Antibody variants against a thiol-disulfide isomerase

A phenylalanine on a loop of the target, a thiol-disulfide isomerase/thioredoxin, marks the site for this antibody Fv. Both VH and VL surround its ring, while VH also faces an acidic patch and VL faces arginines on a helix.

Target sequence: MRQQPDGTGGARLDPTALGIGALGRRATLVQFSSAFCQPCRATRRILHEVSAMVAGVGHAEIDAEEHLGLVRELDIVRTPAVLVLDAAGREVGRAYGQPRTADVIAALGAAVAEGEEGEEGDPADGGGGAARAASPDSAPPPRD

Starting Fv: VH: QITLKESGPTLVKPTQTLTLTCTVSGFSLTSAKVHWIRQPPGKALEWLGVIYGEGGTRYNAAFMSRLTITKDNSKNQVVLTMNNMDPVDTATYYCARTAKLDLKFDYWGQGTLVTVSS VL: DIQMTQSPSSLSASVGDRVTITCKASQDIDIDVAWYQQKPGKAPKLLIYDASTRHTGVPDRFSGSGYGTDFTFTISSLQPEDIATYFCQQYLYSPLTFGQGTKLEIK

Folding the sequences together gives this model.
């Protein structure tokens, strides 16, 4: 996922206009889907699992076929599409197609860190660089 | 309370056109998808098609040439039209709802038996 | 089209028994399976979706499991009001397809 440059003030998404309840405290994963779309259902499960694992992260799913105006406004070019919103509702990342769990986690980490900029002191040297793998090397759990 | 109810003729002659109406209550047809599903006697349910809140439709390819689904949002009615009926089309016809992007049916009508015979 | 094959086609069991019904898909459908209860003369009622999630208000004795092609529906302790036909539905691929049903009777 790619962050927006500066000047993204017009990219803020209102949860009421999206038809979702509220933004997550720290970030929101917004998914655009179609009903007859196998990768959309797989994406829903991945994003639900990730949002359940990370405190303050919401997940909302939008029917692209029922929201054509919003799809055009946001330039959604295919489904599934995943938008990462920060705590203020600004789009800070976007991807198309079924994502990998590790990529979603990495994008959330970036979105949360950016929303908290200016608070963090420098972490202890060297320690942070090790073990920053986006995911463990273990296989994903089997689906239940 | 969400309800759906099918109405229309119970007897149709071969070659005639069947028209069934699904009247809904407790939700807006602009916010949900309504499907038509039928069950021939003693056989599995068959999905016929769906109409979206925005008015788009999808049909089972096996019925597509003779099937039309329309709606009137202000009357809370979804209409199934099926041309060129045959005795093999004898079935109980249901309308059913899915919410959002789900394709599992959370609310069903009671069904109406349509017999196709001379 | 995805064929959904249920076993058994009919079943007789006593109150309190554990009842198991299976559904096999003709190809991998992940967990996109729902289970319905249909009592005579009544509309179907959703019990289980996403292979194992109970729908709101469904008693705990109803459960589901499975992944890929093999799915199981279980009633842990059969009650008299559970007389019905039970069927599965896949919703990964169009057209939506249904199992032929399992008629459950209580002895």
């Amino acid at each position: 996922m790619r962050q927006q440059p500066d000047g993204t003030g017009g990219a803020r998404l209102d949860p009421t206009a999206l038809g979702i309840g509220a933004l997550g405290r720290r970030a929101t994963l917004v998914q655009f889907s179609s009903a007859f779309c196998q990768p959309c259902r797989a994406t829903r499960r991945i994003l639900h699992e990730v949002s359940a694992m990370v405190a303050g992260v919401g997940h909302a799913e939008i029917d692209a076929e029922e929201h054509l105006g919003l799809v055009r406004e946001l330039d959604i070019v295919r489904t599934p599409a995943v938008l990462v919103l920060d705590a203020a509702g600004r789009e800070v990342g976007r991807a198309y197609g079924q994502p990998r769990t590790a990529d979603v986690i990495a994008a959330l980490g970036a979105a949360v860190a950016e929303g908290e900029e200016g608070e963090e002191g420098d972490p202890a040297d060297g320690g942070g660089g090790a073990a920053r793998a986006a995911s463990p090397d273990s296989a994903p759990p089997p689906r239940d | 309370q969400i309800t759906l109810k099918e109405s229309g003729p119970t007897l149709v002659k071969p070659t005639q056109t069947l028209t069934l109406t699904c009247t809904v209550s407790g939700f807006s047809l602009t916010s949900a998808k309504v499907h038509w599903i039928r069950q021939p006697p003693g056989k599995a349910l068959e999905w016929l098609g769906v109409i979206y809140g925005e008015g788009g439709t999808r049909y089972n390819a096996a019925f597509m040439s003779r099937l039309t689904i329309t709606k009137d949002n202000s009357k809370n009615q979804v209409v199934l039209t099926m041309n060129n009926m045959d005795p093999v089309d004898t079935a109980t016809y249901y309308c059913a709802r899915t919410a959002k992007l789900d394709l599992k049916f959370d609310y069903w009508g009671q069904g109406t038996l349509v017999t196709v015979s001379s | 089209d995805i064929q959904m094959t249920q076993s058994p086609s009919s079943l007789s069991a006593s109150v309190g028994d554990r009842v198991t019904i299976t559904c096999k898909a003709s190809q991998d459908i992940d967990i996109d399976v729902a289970w319905y209860q249909q009592k005579p003369g009544k509309a179907p009622k959703l019990l289980i979706y996403d292979a194992s999630t109970r729908h709101t208000g469904v008693p705990d004795r109803f459960s589901g499991s499975g992944y890929g092609t093999d799915f199981t529906f279980t009633i842990s302790s059969l009650q008299p009001e559970d007389i019905a036909t039970y069927f599965c539905q896949q919703y990964l691929y169009s057209p939506l397809t249904f199992g032929q049903g399992t008629k459950l009777e209580i002895k």

All structures and outcomes here are computed from models of the interface, not measured. Residues are numbered sequentially along each chain. Each round is compared with the current lead, initially the starting Fv.

1. What happens on changing VH glycine 56 to leucine and VL aspartate 30 to glutamate? Gly56, in CDR-H2, has no lasting target contact, while Asp30, in CDR-L1, forms a salt bridge with target Arg45. Predicted binding is improved, and both substitutions enter the current lead. Leu56 rests against target Glu65, and Glu30 trades the bridge for a hydrogen bond to target Gln38. Added packing may help, but this round cannot separate the two effects.

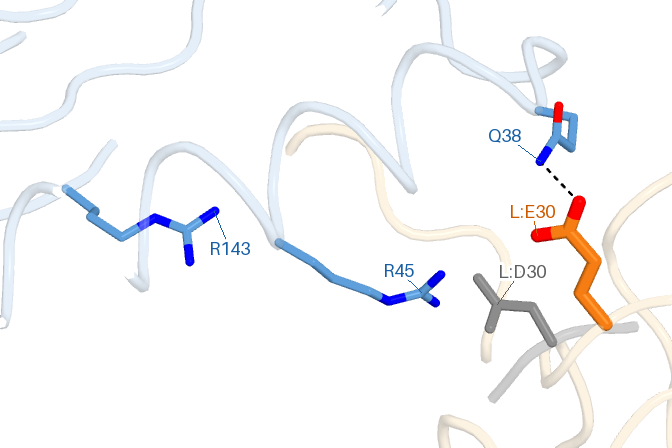
VL aspartate 30 to glutamate, with the old side chain gray, the new one orange, and target Gln38 and Arg45 blue. Here and below, any dashes link polar atoms that lie close in one sampled model; the text goes by what most predictions agree on, which may be fewer bonds.

2. What about VH tyrosine 52 to leucine with VL tyrosine 91 to proline? Tyr52, in CDR-H2, lies against target Glu65 and Glu66 and hydrogen-bonds to Glu65. Tyr91, in CDR-L3, holds target Arg41 through packing and a backbone hydrogen bond. The pair is expected to hurt and is dropped. Leu52 retains only packing with Glu65, and Pro91 makes no consistent contact. Losses at either position could be responsible.

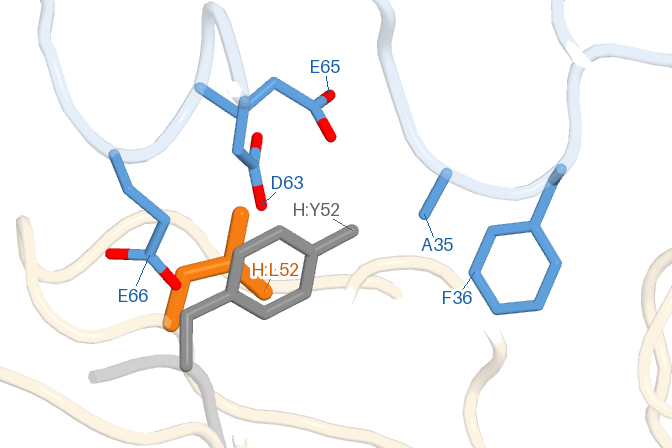
VH tyrosine 52 to leucine, near target Asp63, Glu65 and Glu66.

3. How does VL leucine 92 to serine fare? This CDR-L3 leucine touches target Gln38 and makes a backbone hydrogen bond to target Arg41. The substitution is predicted to be beneficial and joins the current lead. Ser92 keeps the backbone bond and gives up the packing, suggesting that a small polar group suits these polar neighbors better than a bulky hydrophobic one.

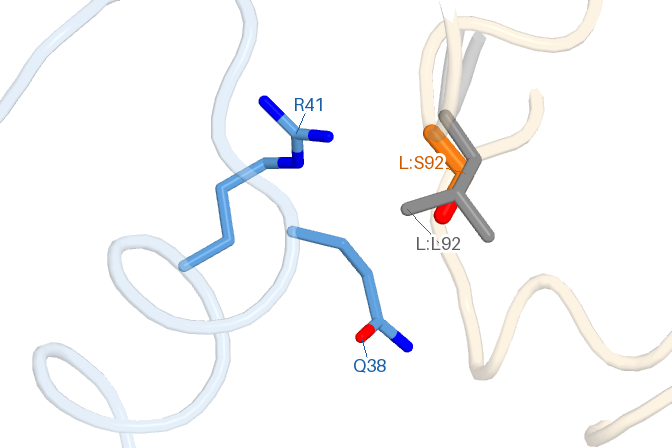
VL leucine 92 to serine, beside target Gln38 and Arg41.

4. What does VH arginine 58 to glutamate do? In the current lead, this CDR-H2 arginine flanks target Phe36 and forms a salt bridge with target Glu65. Predicted binding is greatly reduced, so Arg58 stays. Glu58 still touches Phe36, but the bridge is gone, and an acid near Glu65 probably brings repulsion. VH Val50 also loses Phe36, and VL Asp32 its bridge to target Arg45. New contacts, including those with target Leu68, do not compensate.

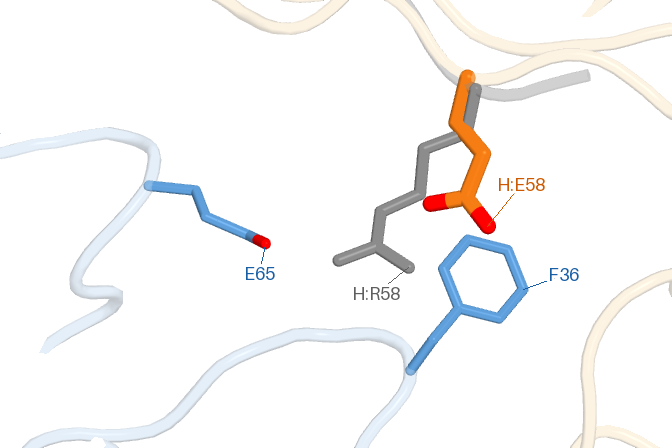
VH arginine 58 to glutamate, with target Phe36 and Glu65.

5. What follows from VH glycine 53 to proline? Gly53, in CDR-H2, makes a backbone hydrogen bond to target Glu66. The substitution is predicted to be harmful and is set aside. Pro53 touches Glu66 without that bond, and VH Tyr52 loses contact with Glu66. Proline has no backbone amide hydrogen and restricts loop shape, either of which could explain the cost.

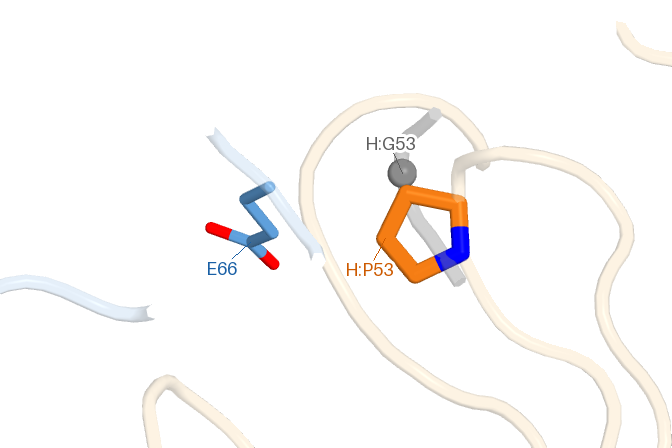
VH glycine 53 to proline, next to target Glu66.

6. What is the effect of VH lysine 33 to tyrosine? Lys33, in CDR-H1, forms salt bridges with target Asp63 and Glu66. Tyrosine is predicted to boost binding and is carried forward. It hydrogen-bonds to Asp63 and nestles against target Ala35 and Glu66. Meanwhile, VH Lys100 gains packing with Glu66, and VL Asp50 a salt bridge to target Arg45. A ring that fills space while keeping a polar link appears to outweigh the lost charge.

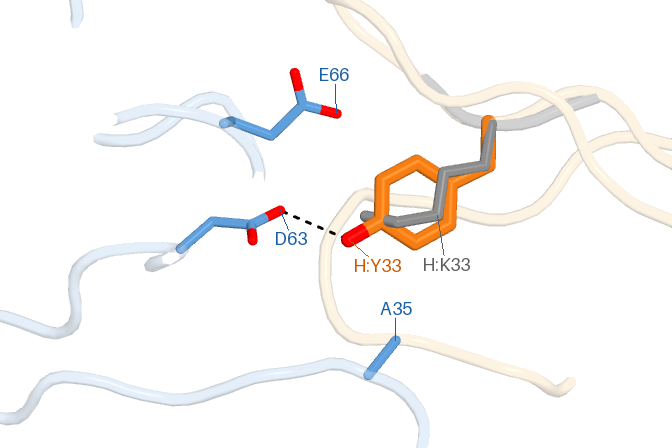
VH lysine 33 to tyrosine near target Ala35, Asp63 and Glu66, with the old binder laid onto the new pose.

7. And VH tyrosine 33 to arginine? The tyrosine contacts target Ala35 and Glu66 and hydrogen-bonds to target Asp63. This substitution is predicted to be strongly deleterious, and Tyr33 remains. Arg33 forms the same salt bridges as lysine. With both basic residues trailing tyrosine, fit seems to matter more here than charge pairing.

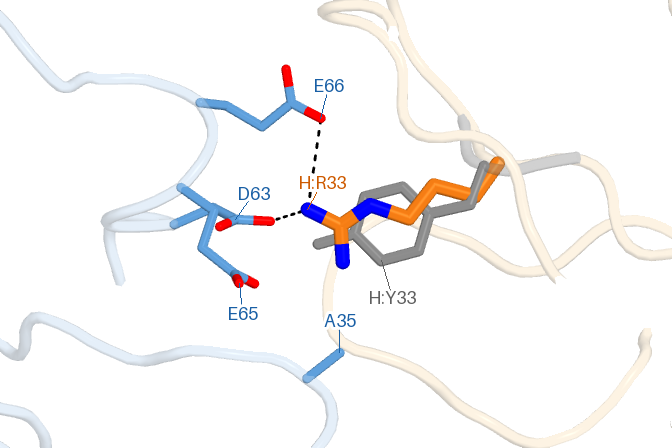
VH tyrosine 33 to arginine, among target Ala35, Asp63, Glu65 and Glu66.

8. What comes of VH glutamate 54 to alanine with VL glutamate 30 to aspartate? Glu54, in CDR-H2, touches target Glu66 and makes a backbone hydrogen bond to it, bringing like charges close. Glu30 now leans on target Gln38. Predicted binding is essentially unchanged, and the current lead stands. Ala54 keeps the bond and packing without the charge. Asp30 bridges to target Arg45 as VL Asp50 loses its own bridge there, possibly an even trade.

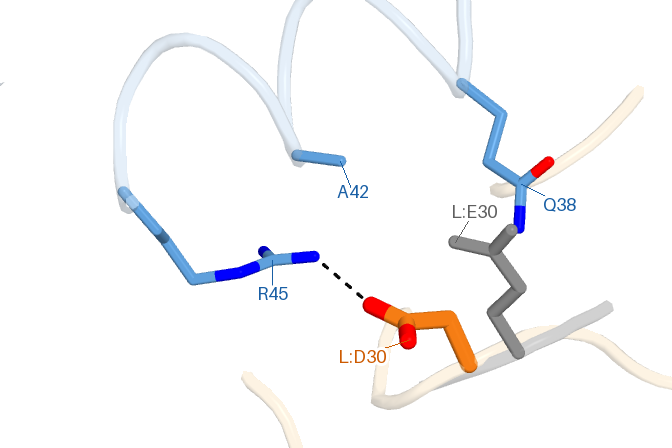
VL glutamate 30 to aspartate, with target Gln38, Ala42 and Arg45.

9. How do VH lysine 100 to tyrosine and VH aspartate 102 to lysine fare together in CDR-H3? Lys100 lies against target Glu66 in a salt bridge, while Asp102 has no regular target partner. The pair is predicted to diminish binding sharply and is discarded. Tyr100 keeps only the packing, Lys102 approaches the like charge of target Arg44, the Fv shifts, and VL Asp50 loses its bridge to target Arg45. Lost attraction and added repulsion may both contribute.

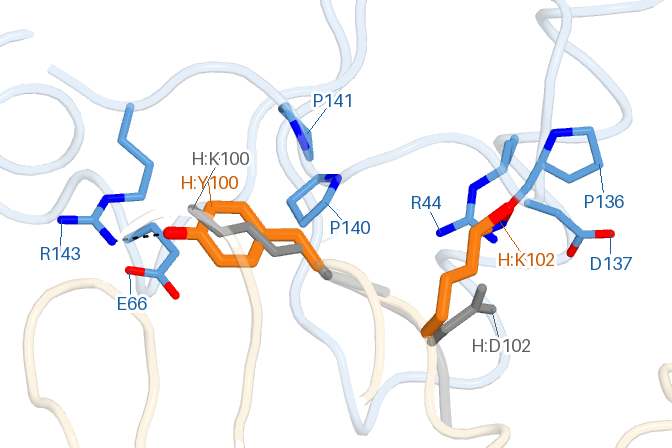
VH lysine 100 to tyrosine and aspartate 102 to lysine, with target residues including Arg44 and Glu66.

10. What results from VL serine 92 to leucine? In the current lead, Ser92 hydrogen-bonds to target Gln38. Predicted binding is reduced, so serine stays. Leu92 touches Gln38 without the bond, and packing is lost between VL Glu30 and Gln38, VL Ile31 and target Arg45, and VH Tyr52 and target Glu66. As in round 3, the smaller polar residue seems to let the interface settle better.

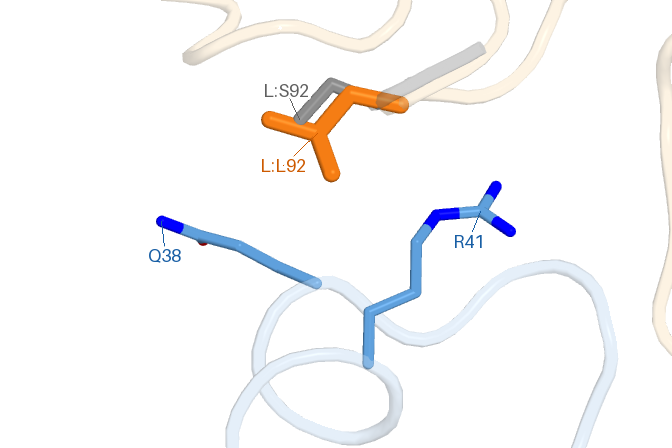
VL serine 92 to leucine, beside target Gln38 and Arg41.

11. What does VH glutamate 54 to alanine do alone? Glu54 sits against the similarly charged target Glu66, linked by a backbone hydrogen bond. The substitution is predicted to be neutral and is not adopted. Ala54 preserves both bond and packing, suggesting that the backbone does the work and the neighboring charges cost little.

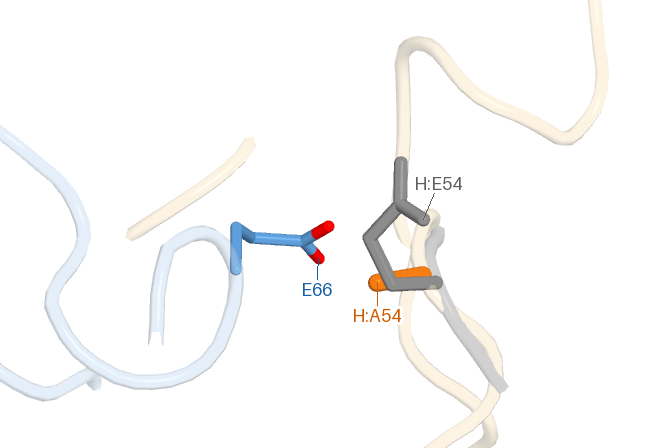
VH glutamate 54 to alanine, next to target Glu66.

12. And VL glutamate 30 to aspartate alone? Glu30 rests against target Gln38. Predicted binding is about the same, leaving the current lead in place. Asp30 forms a salt bridge with target Arg45, but the Fv moves, VL Asp50 loses its bridge to Arg45, and VL Ser92 loses its bond to Gln38. These changes may cancel. The result hints that VH Leu56 supplies the gain in round 1, though the background differs.

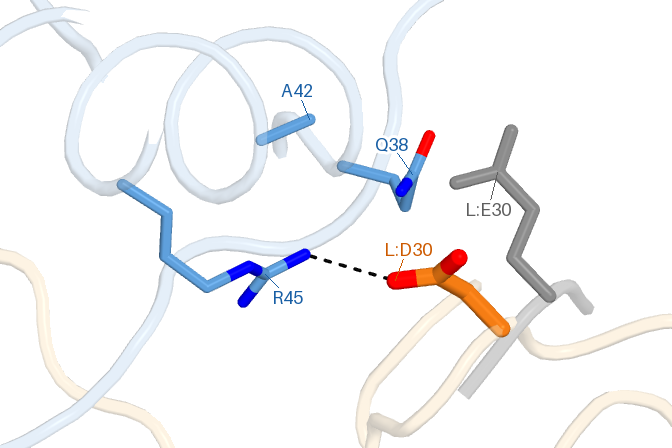
VL glutamate 30 to aspartate, near target Gln38, Ala42 and Arg45.

13. What happens with VH glycine 53 to tyrosine and VL tyrosine 93 to leucine? Gly53 has its backbone bond to target Glu66, while Tyr93, in CDR-L3, only grazes target Gln38. The pair is expected to hurt badly and is rejected. Tyr53 touches Glu66 without the bond, and Leu93 has no stable contact. The Fv shifts: VH Tyr33 gains a hydrogen bond to Glu66 but leaves target Ala35, and VH Tyr52 loses its bond to target Glu65 and its contact with Glu66. Crowding at position 53 would fit round 5, although Leu93 may share the blame.

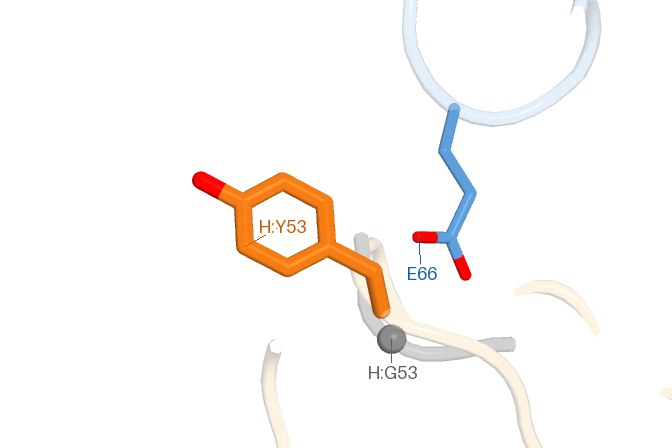
VH glycine 53 to tyrosine, beside target Glu66.

14. What about VH tyrosine 52 to arginine with VH leucine 103 to valine? Tyr52 lies along target Glu65 and Glu66, hydrogen-bonding to the former, and Leu103, in CDR-H3, covers target Ala35 and Phe36. Predicted binding is greatly reduced, and neither substitution is kept. Arg52 bridges to target Asp63 and Glu65 and touches Ala35, Glu65 and Glu66, while Val103 meets Phe36 and target Arg41. The Fv moves, and VH Tyr33 loses its packing with Ala35 and Glu66. That disruption may outweigh the new bridges, but neither substitution is tested alone.

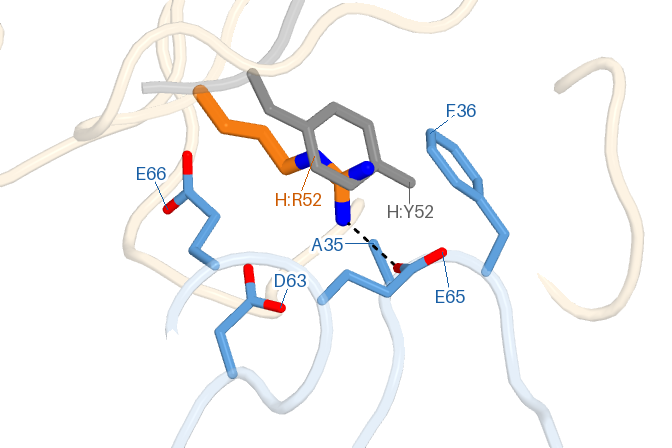
VH tyrosine 52 to arginine, among target Ala35, Phe36, Asp63, Glu65 and Glu66.

The best design overall comes from round 6 and is predicted to bind far better than the start. It carries VH Tyr33 and Leu56 with VL Glu30 and Ser92.

Final Fv: VH: QITLKESGPTLVKPTQTLTLTCTVSGFSLTSAYVHWIRQPPGKALEWLGVIYGEGLTRYNAAFMSRLTITKDNSKNQVVLTMNNMDPVDTATYYCARTAKLDLKFDYWGQGTLVTVSS VL: DIQMTQSPSSLSASVGDRVTITCKASQDIEIDVAWYQQKPGKAPKLLIYDASTRHTGVPDRFSGSGYGTDFTFTISSLQPEDIATYFCQQYSYSPLTFGQGTKLEIK

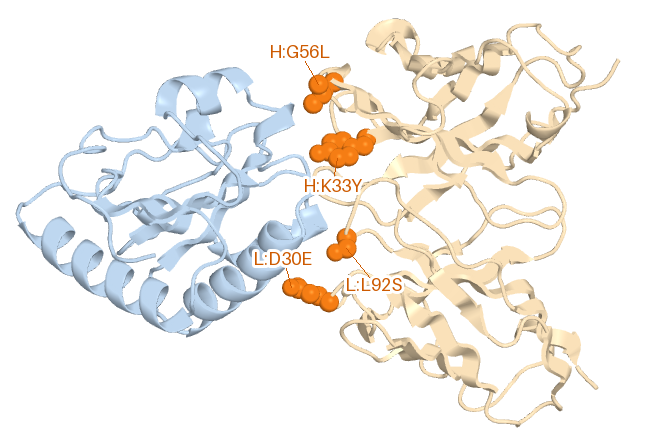
The final complex, with the target pale blue, the Fv pale orange, and side chains that differ from the start as orange spheres.

What does this target want from a binder? The favored model encloses target Phe36 with VH Trp47, Val50, Arg58 and Leu103 and VL Ser94 and Leu96, a largely hydrophobic lining that is mostly untested here. At target Asp63, Glu65 and Glu66, the predictions favor tyrosines at VH 33 and 52, glycine at 53, leucine at 56, and basic residues at 58 and 100, though the evidence for 52, 56 and 100 comes from paired substitutions. On the helix, VL Asp32 and Tyr91 hold target Arg41, VL Asp50 pairs with target Arg45, and a small polar residue is preferred at VL 92, beside target Gln38. VH 54 tolerates alanine, and VL 30 either acid.

The predictions disfavor an acid at VH 58, leucine at VL 92, and proline or probably bulk at VH 53. They also argue against answering every target acid with a positive charge: at VH 33, a hydrogen-bonding ring does better than lysine or arginine.